Biochemist: An arginine sits on a helix of the bacterial ribonuclease VapC, with nonpolar side chains beside it and several acidic ones farther along. That patch is our site, and the binder is a nanobody, numbered sequentially rather than by an antibody scheme.

The target sequence is MTVVVDTSAVLAVLLGEPDASRYADALSRNIGDLHMSAVSLVETRIVLESRKGPDAAADLETLIARVSIRVEAVTADQADRAWGAWRRFGKGCHPARLNLGDCFSYALVRALRGNLLYKGDDFSQTDVPALLG

The starting nanobody is QVQLVESGGGVVQPGRSLRLSCAASGFTISKYSMGWYRQAPGKQRELVARIGPNGNYINYADSVKGRFTISRDNSKNTMYLQMNSLKPEDTAVYYCAAKEFTLSGGFIDHWGQGTQVTVSS

Modelled complex:
């Protein structure tokens, strides 16, 4: 079963949020089927470095290696899908208020016909298939 | 059992070089970030260099930049520290470390026993 991992789920784990174990469990149960947009990877790196300093990048790499997240390149098709997601659910367009990174997570899950692992309210107001209910 | 064993320490004159090795057993280092730390007498342990699982991320303490090179050979399950242009200030016990991401969502640090490096004229 294909799972796309949004920035929000990785940050829940690496920032040690109260519900980190829920997302860590989801990652461990889906080893071998995990995918992440290259856009989400960059966003995650930026947030981690901003909050925990440059050494946090090693922790992200360790997580990615341990659970075997496949980082997916951004294709022209995914850019088109992300633009479509923005027009439907984007910040300023819809109550879901998806940002740029969210739109690429959305585009990737649709392209791979998978489920999205995310934390927070943004995607709950979209038609995205959620890994966690 | 996770084990890290350092080797290559010794007594050298200023300006000379040493190469430290860290052999890992009980796990494969390919999924771990690895690092070298050092502790001089009466001082706190400090980061010297760190390297990500695939070697793309590398970070050095300012005091060793340009003189020390961290590397890893995942096929030999070993990490290295090439120490050039050694100074008396580099005298310390050097520790190998591996950082494990656990499936429960946390990190555990694994440490070697340390190897002494002494730089004296």

Structural biologist: The complexes are all models, so structures and binding outcomes alike are predicted, not measured.

Biochemist: Each step is compared with the best design so far. What does K31T in CDR1 do?

Structural biologist: It is computed to be favorable and carries forward. The lysine rests against the target's A65 and that arginine, R66, and hydrogen-bonds to target S68 and the A65 backbone. Threonine gives up those bonds but keeps the packing. Removing a positive charge beside R66 may outweigh the loss.

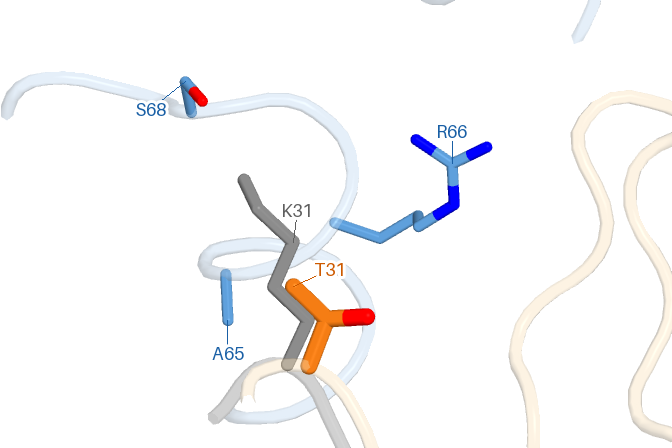
K31T beside target A65, R66 and S68, with the old side chain gray, the new one orange and target residues blue. Only one of the repeated predictions is pictured each time, with dashes for its possible hydrogen bonds; the text goes by what most predictions agree on, which may be fewer bonds.

Biochemist: What about G52T in CDR2?

Structural biologist: The predicted effect is strongly negative, so glycine stays. It only grazes target E61, and with threonine the nanobody cannot be placed reliably. The added side chain may be hard to accommodate in this particular sequence, but the contacts don't show why.

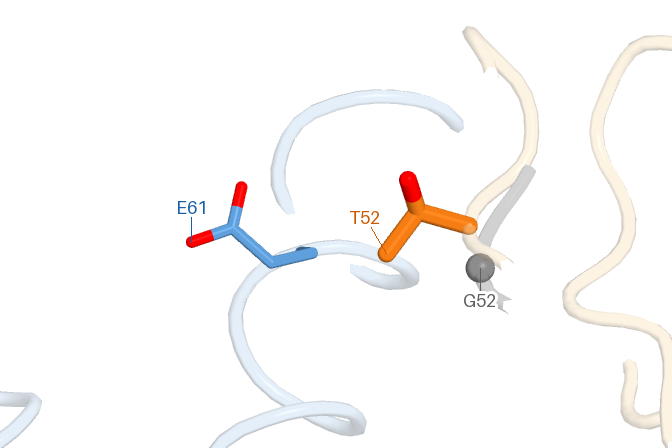
G52T near target E61.

Biochemist: And S33K in CDR1 together with F101T in CDR3?

Structural biologist: The pair is expected to reduce affinity sharply. The binder's S33 hydrogen-bonds to target T62, while its F101 lies against target V13, L63 and R66. The variant has no dependable pose. Lysine may be too long for the serine's place, or threonine too small to replace the ring, and this step cannot separate the two.

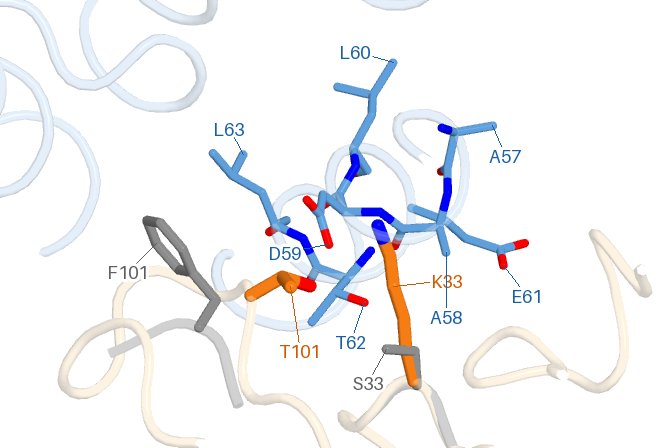
S33K and F101T, laid onto the earlier design's pose, with target residues A57 through L63.

Biochemist: How do F101D and L103I fare together in CDR3?

Structural biologist: They are computed to be highly unfavorable. The binder's L103 normally meets target S28 and R66, an arginine that F101 also touches. The new binding mode is uncertain. Aspartate would plausibly be costly against the target's nonpolar V13 and L63, though isoleucine's different branching could contribute.

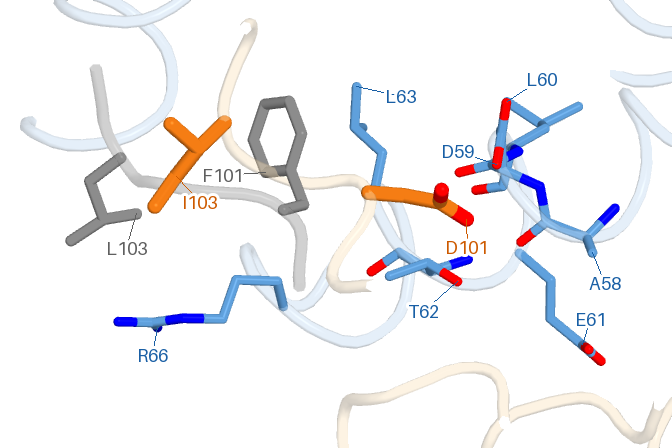
F101D and L103I, overlaid on the earlier design's pose, with target A58 through L63 and R66.

Biochemist: What happens with Y57L in CDR2?

Structural biologist: Its predicted effect is negative, by a wide margin. The tyrosine hydrogen-bonds to target D55 and covers target A57 and A58. Leucine has neither the hydroxyl nor the flat ring, which may be why no convincing complex emerges.

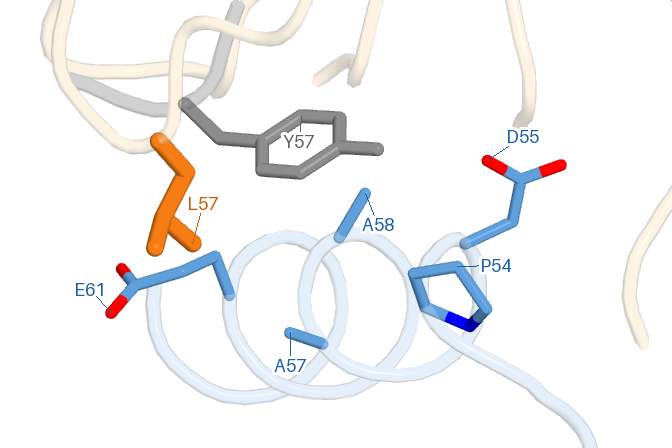
Y57L with target P54, D55, A57, A58 and E61.

Biochemist: What does L103Y do?

Structural biologist: It is expected to reduce affinity. Tyrosine keeps leucine's contacts with target S28 and R66 and also reaches target I31, while the binder's E100 gains a salt bridge to R66. Those additions don't explain the decline, and they show that more contacts need not make a better design.

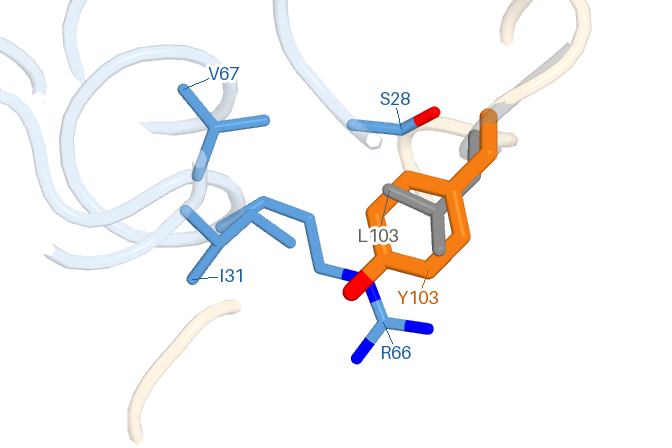
L103Y with target S28, I31, R66 and V67.

Biochemist: And L103E at the same position?

Structural biologist: That swap is computed to be very unfavorable, so leucine remains. Glutamate could in principle pair with target R66, but the model settles on no trustworthy arrangement. Together with the tyrosine result, this suggests a preference for a nonpolar side chain of moderate size, perhaps lying along the arginine's hydrocarbon stem.

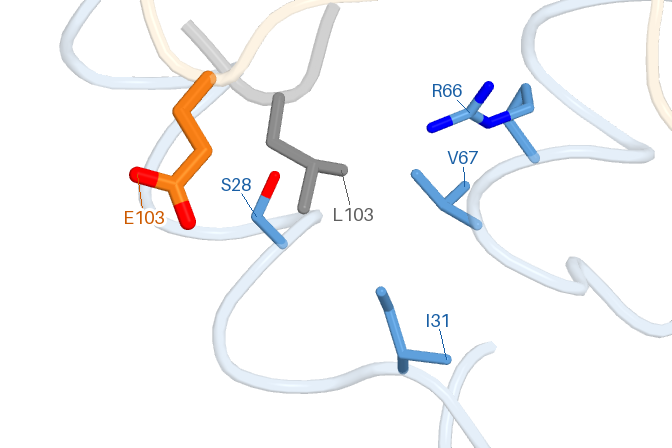
L103E with target S28, I31, R66 and V67.

Biochemist: Back in CDR1, what about Y32A?

Structural biologist: The predicted effect is positive, and it joins K31T in the best design so far. The tyrosine has no persistent contact with the target, and alanine only brushes target T62. Elsewhere, the binder's Y57 gains a backbone hydrogen bond with target E61. The benefit may be indirect, with less bulk letting the neighboring loops settle differently.

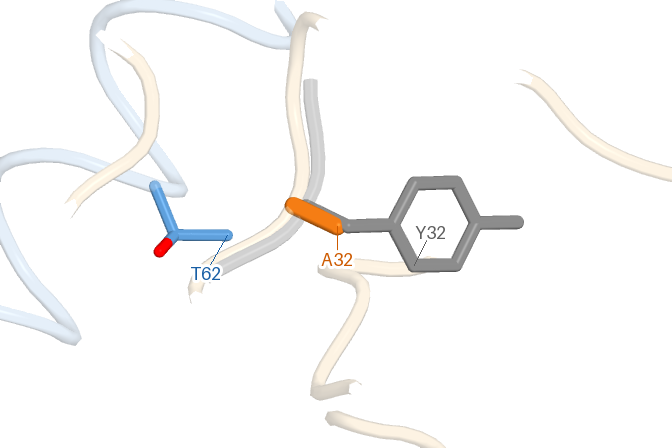
Y32A near target T62.

Biochemist: How does F107N in CDR3 come out?

Structural biologist: It is expected to reduce affinity greatly. The phenylalanine sits against target L14, D59 and T62, and with asparagine the pose becomes uncertain. A small polar amide probably cannot replace the broad surface that the ring offers to L14 and the helix carrying the other two.

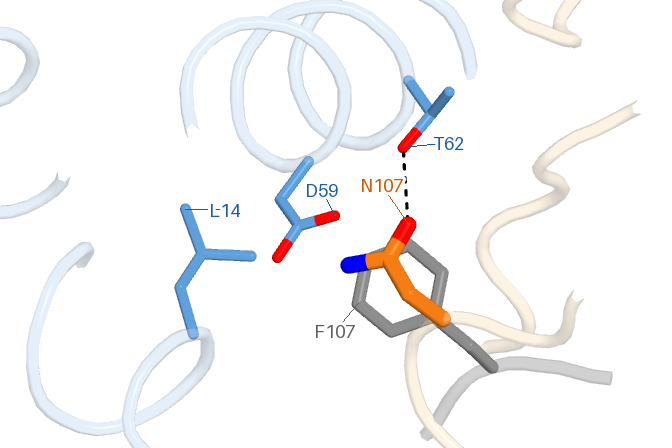
F107N with target L14, D59 and T62.

Biochemist: What about P53I in CDR2 combined with G105I in CDR3?

Structural biologist: Together they are computed to be strongly unfavorable. The proline nestles against target E61, T62 and A65, while the glycine just skims target V13 and A24. There is no reliable placement for the variant. Proline and glycine both have unusual backbone preferences, so either swap could distort its loop, and neither can be singled out.

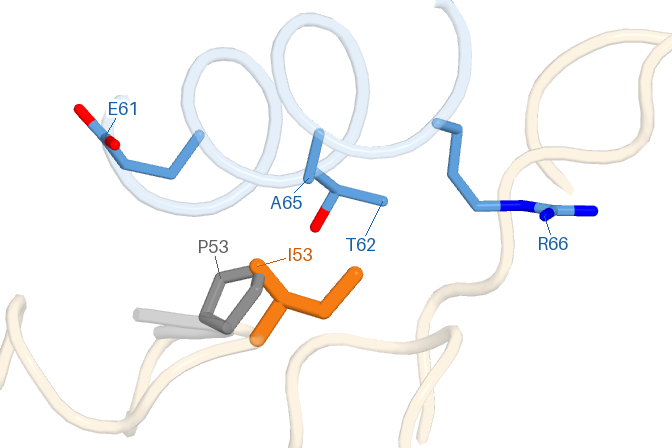
P53I with target E61, T62, A65 and R66.

Biochemist: And A32K in CDR1 with G52T in CDR2?

Structural biologist: This pair is expected to enhance affinity, and both swaps carry forward. Lysine, like alanine, makes only glancing contact with target T62. Threonine now fits against target A58 and E61, where glycine hardly reaches E61. Meanwhile, the binder's Y57 loses its hydrogen bonds to target D55 and E61.

This variant differs from the earlier G52T variant only in having lysine rather than tyrosine at binder position 32. Threonine's effect therefore seems to depend on that residue. Its new packing may help, but neither swap appears alone in the A32 design, so the credit belongs to the pair.

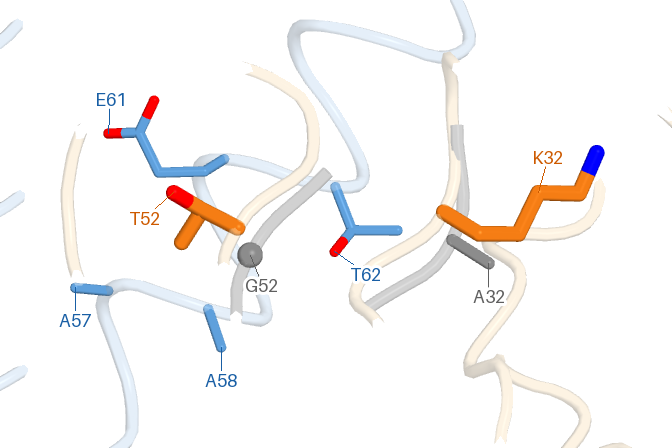
A32K and G52T with target A57, A58, E61 and T62.

Biochemist: What does S104I in CDR3 do?

Structural biologist: The predicted effect is large and negative. Serine lightly touches target A24, and isoleucine finds no lasting partner. The binder's F101 also loses the packing against target T62 that it has in the best design so far, which suggests that the larger side chain shifts the loop.

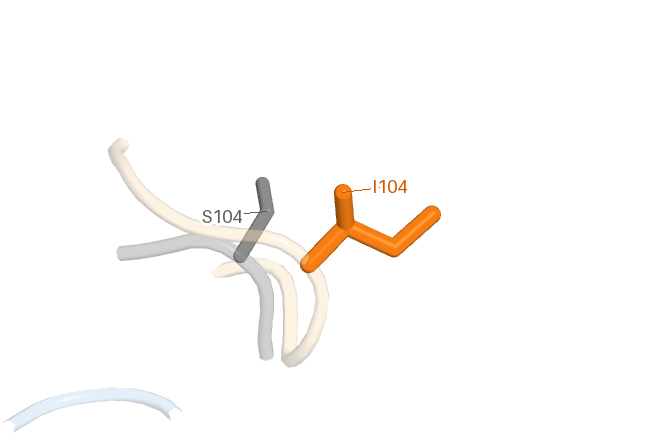
S104I, with no target residue close enough to be drawn.

Biochemist: And S104Y?

Structural biologist: It too is computed to be highly unfavorable. Tyrosine has no more than serine's faint contact with target A24, while binder F101 loses target T62 and binder L103 loses the contact it now has with target I31. Both bulky replacements disturb their neighbors, so serine may matter mainly for the shape of CDR3.

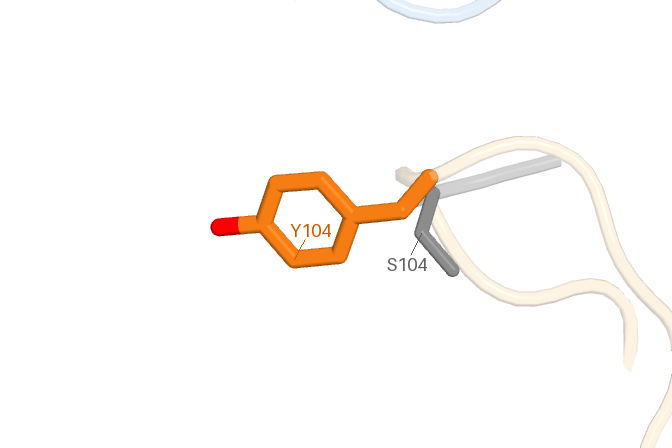
S104Y, with no target residue near enough to appear.

Biochemist: How about K99I, also in CDR3?

Structural biologist: That is expected to reduce affinity substantially. The lysine forms a salt bridge with target D59, and the isoleucine variant has no well-defined pose. A short, uncharged side chain cannot make that bridge, a likely reason for the result.

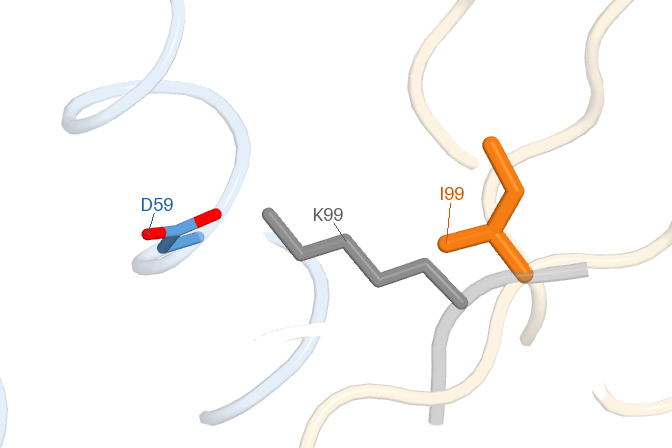
K99I beside target D59.

Biochemist: What comes of R50L in CDR2 with F107W in CDR3?

Structural biologist: Their predicted effect is strongly negative. The arginine's salt bridge to target D55 gives way to leucine lying against target D55 and A58. Tryptophan keeps phenylalanine's partners, target L14, D59 and T62, but binder F101 loses its contact with T62. The missing charge, the larger ring or both could be responsible.

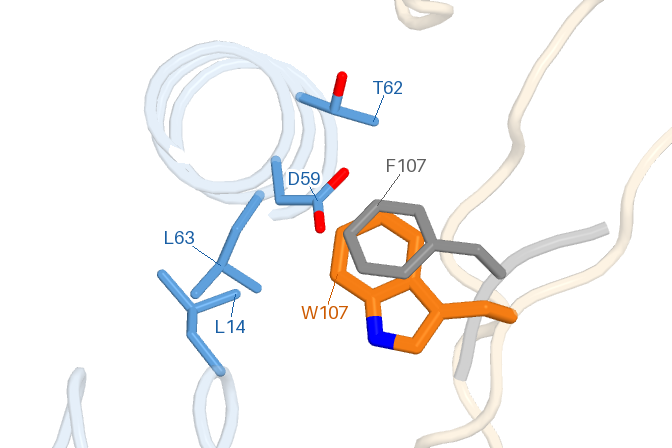
F107W with target L14, D59, T62 and L63.

Biochemist: Which design ranks highest overall?

Structural biologist: The one carrying K31T, Y32K and G52T relative to the start. It is computed to be far more favorable than the starting nanobody, and its interface is modeled with confidence.

Its sequence is QVQLVESGGGVVQPGRSLRLSCAASGFTISTKSMGWYRQAPGKQRELVARITPNGNYINYADSVKGRFTISRDNSKNTMYLQMNSLKPEDTAVYYCAAKEFTLSGGFIDHWGQGTQVTVSS

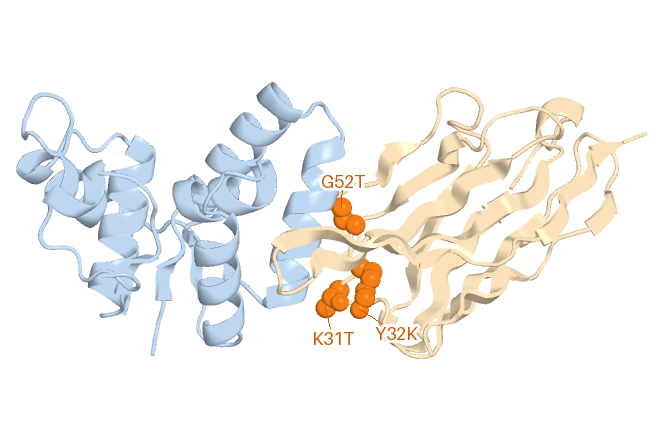
The whole final complex, with the target pale blue, the binder pale orange and the side chains that differ from the start as orange spheres.

Biochemist: So what does this target want from a binder?

Structural biologist: The predictions favor positive charges facing the target's aspartates, with binder R50 at D55 and binder K99 at D59. They also favor nonpolar packing from CDR3: F101 against target V13, T62, L63 and R66, L103 against target S28, I31 and R66, and F107 against target L14, D59 and T62. The case for R50 and F101 rests on contacts and paired swaps, as does that for the binder's S33 and P53.

Along the target helix, compact binder residues fit well, with T31 by A65 and R66, P53 by E61, T62 and A65, and T52 by A58 and E61. T52 is favored alongside binder K32, but not Y32. Tyrosine is preferred to leucine at binder position 57.

On the binder, the predictions argue against removing the charge at 99, placing an acid or tyrosine at 103, adding bulk at 104, or trading the ring at 107 for a small polar side chain.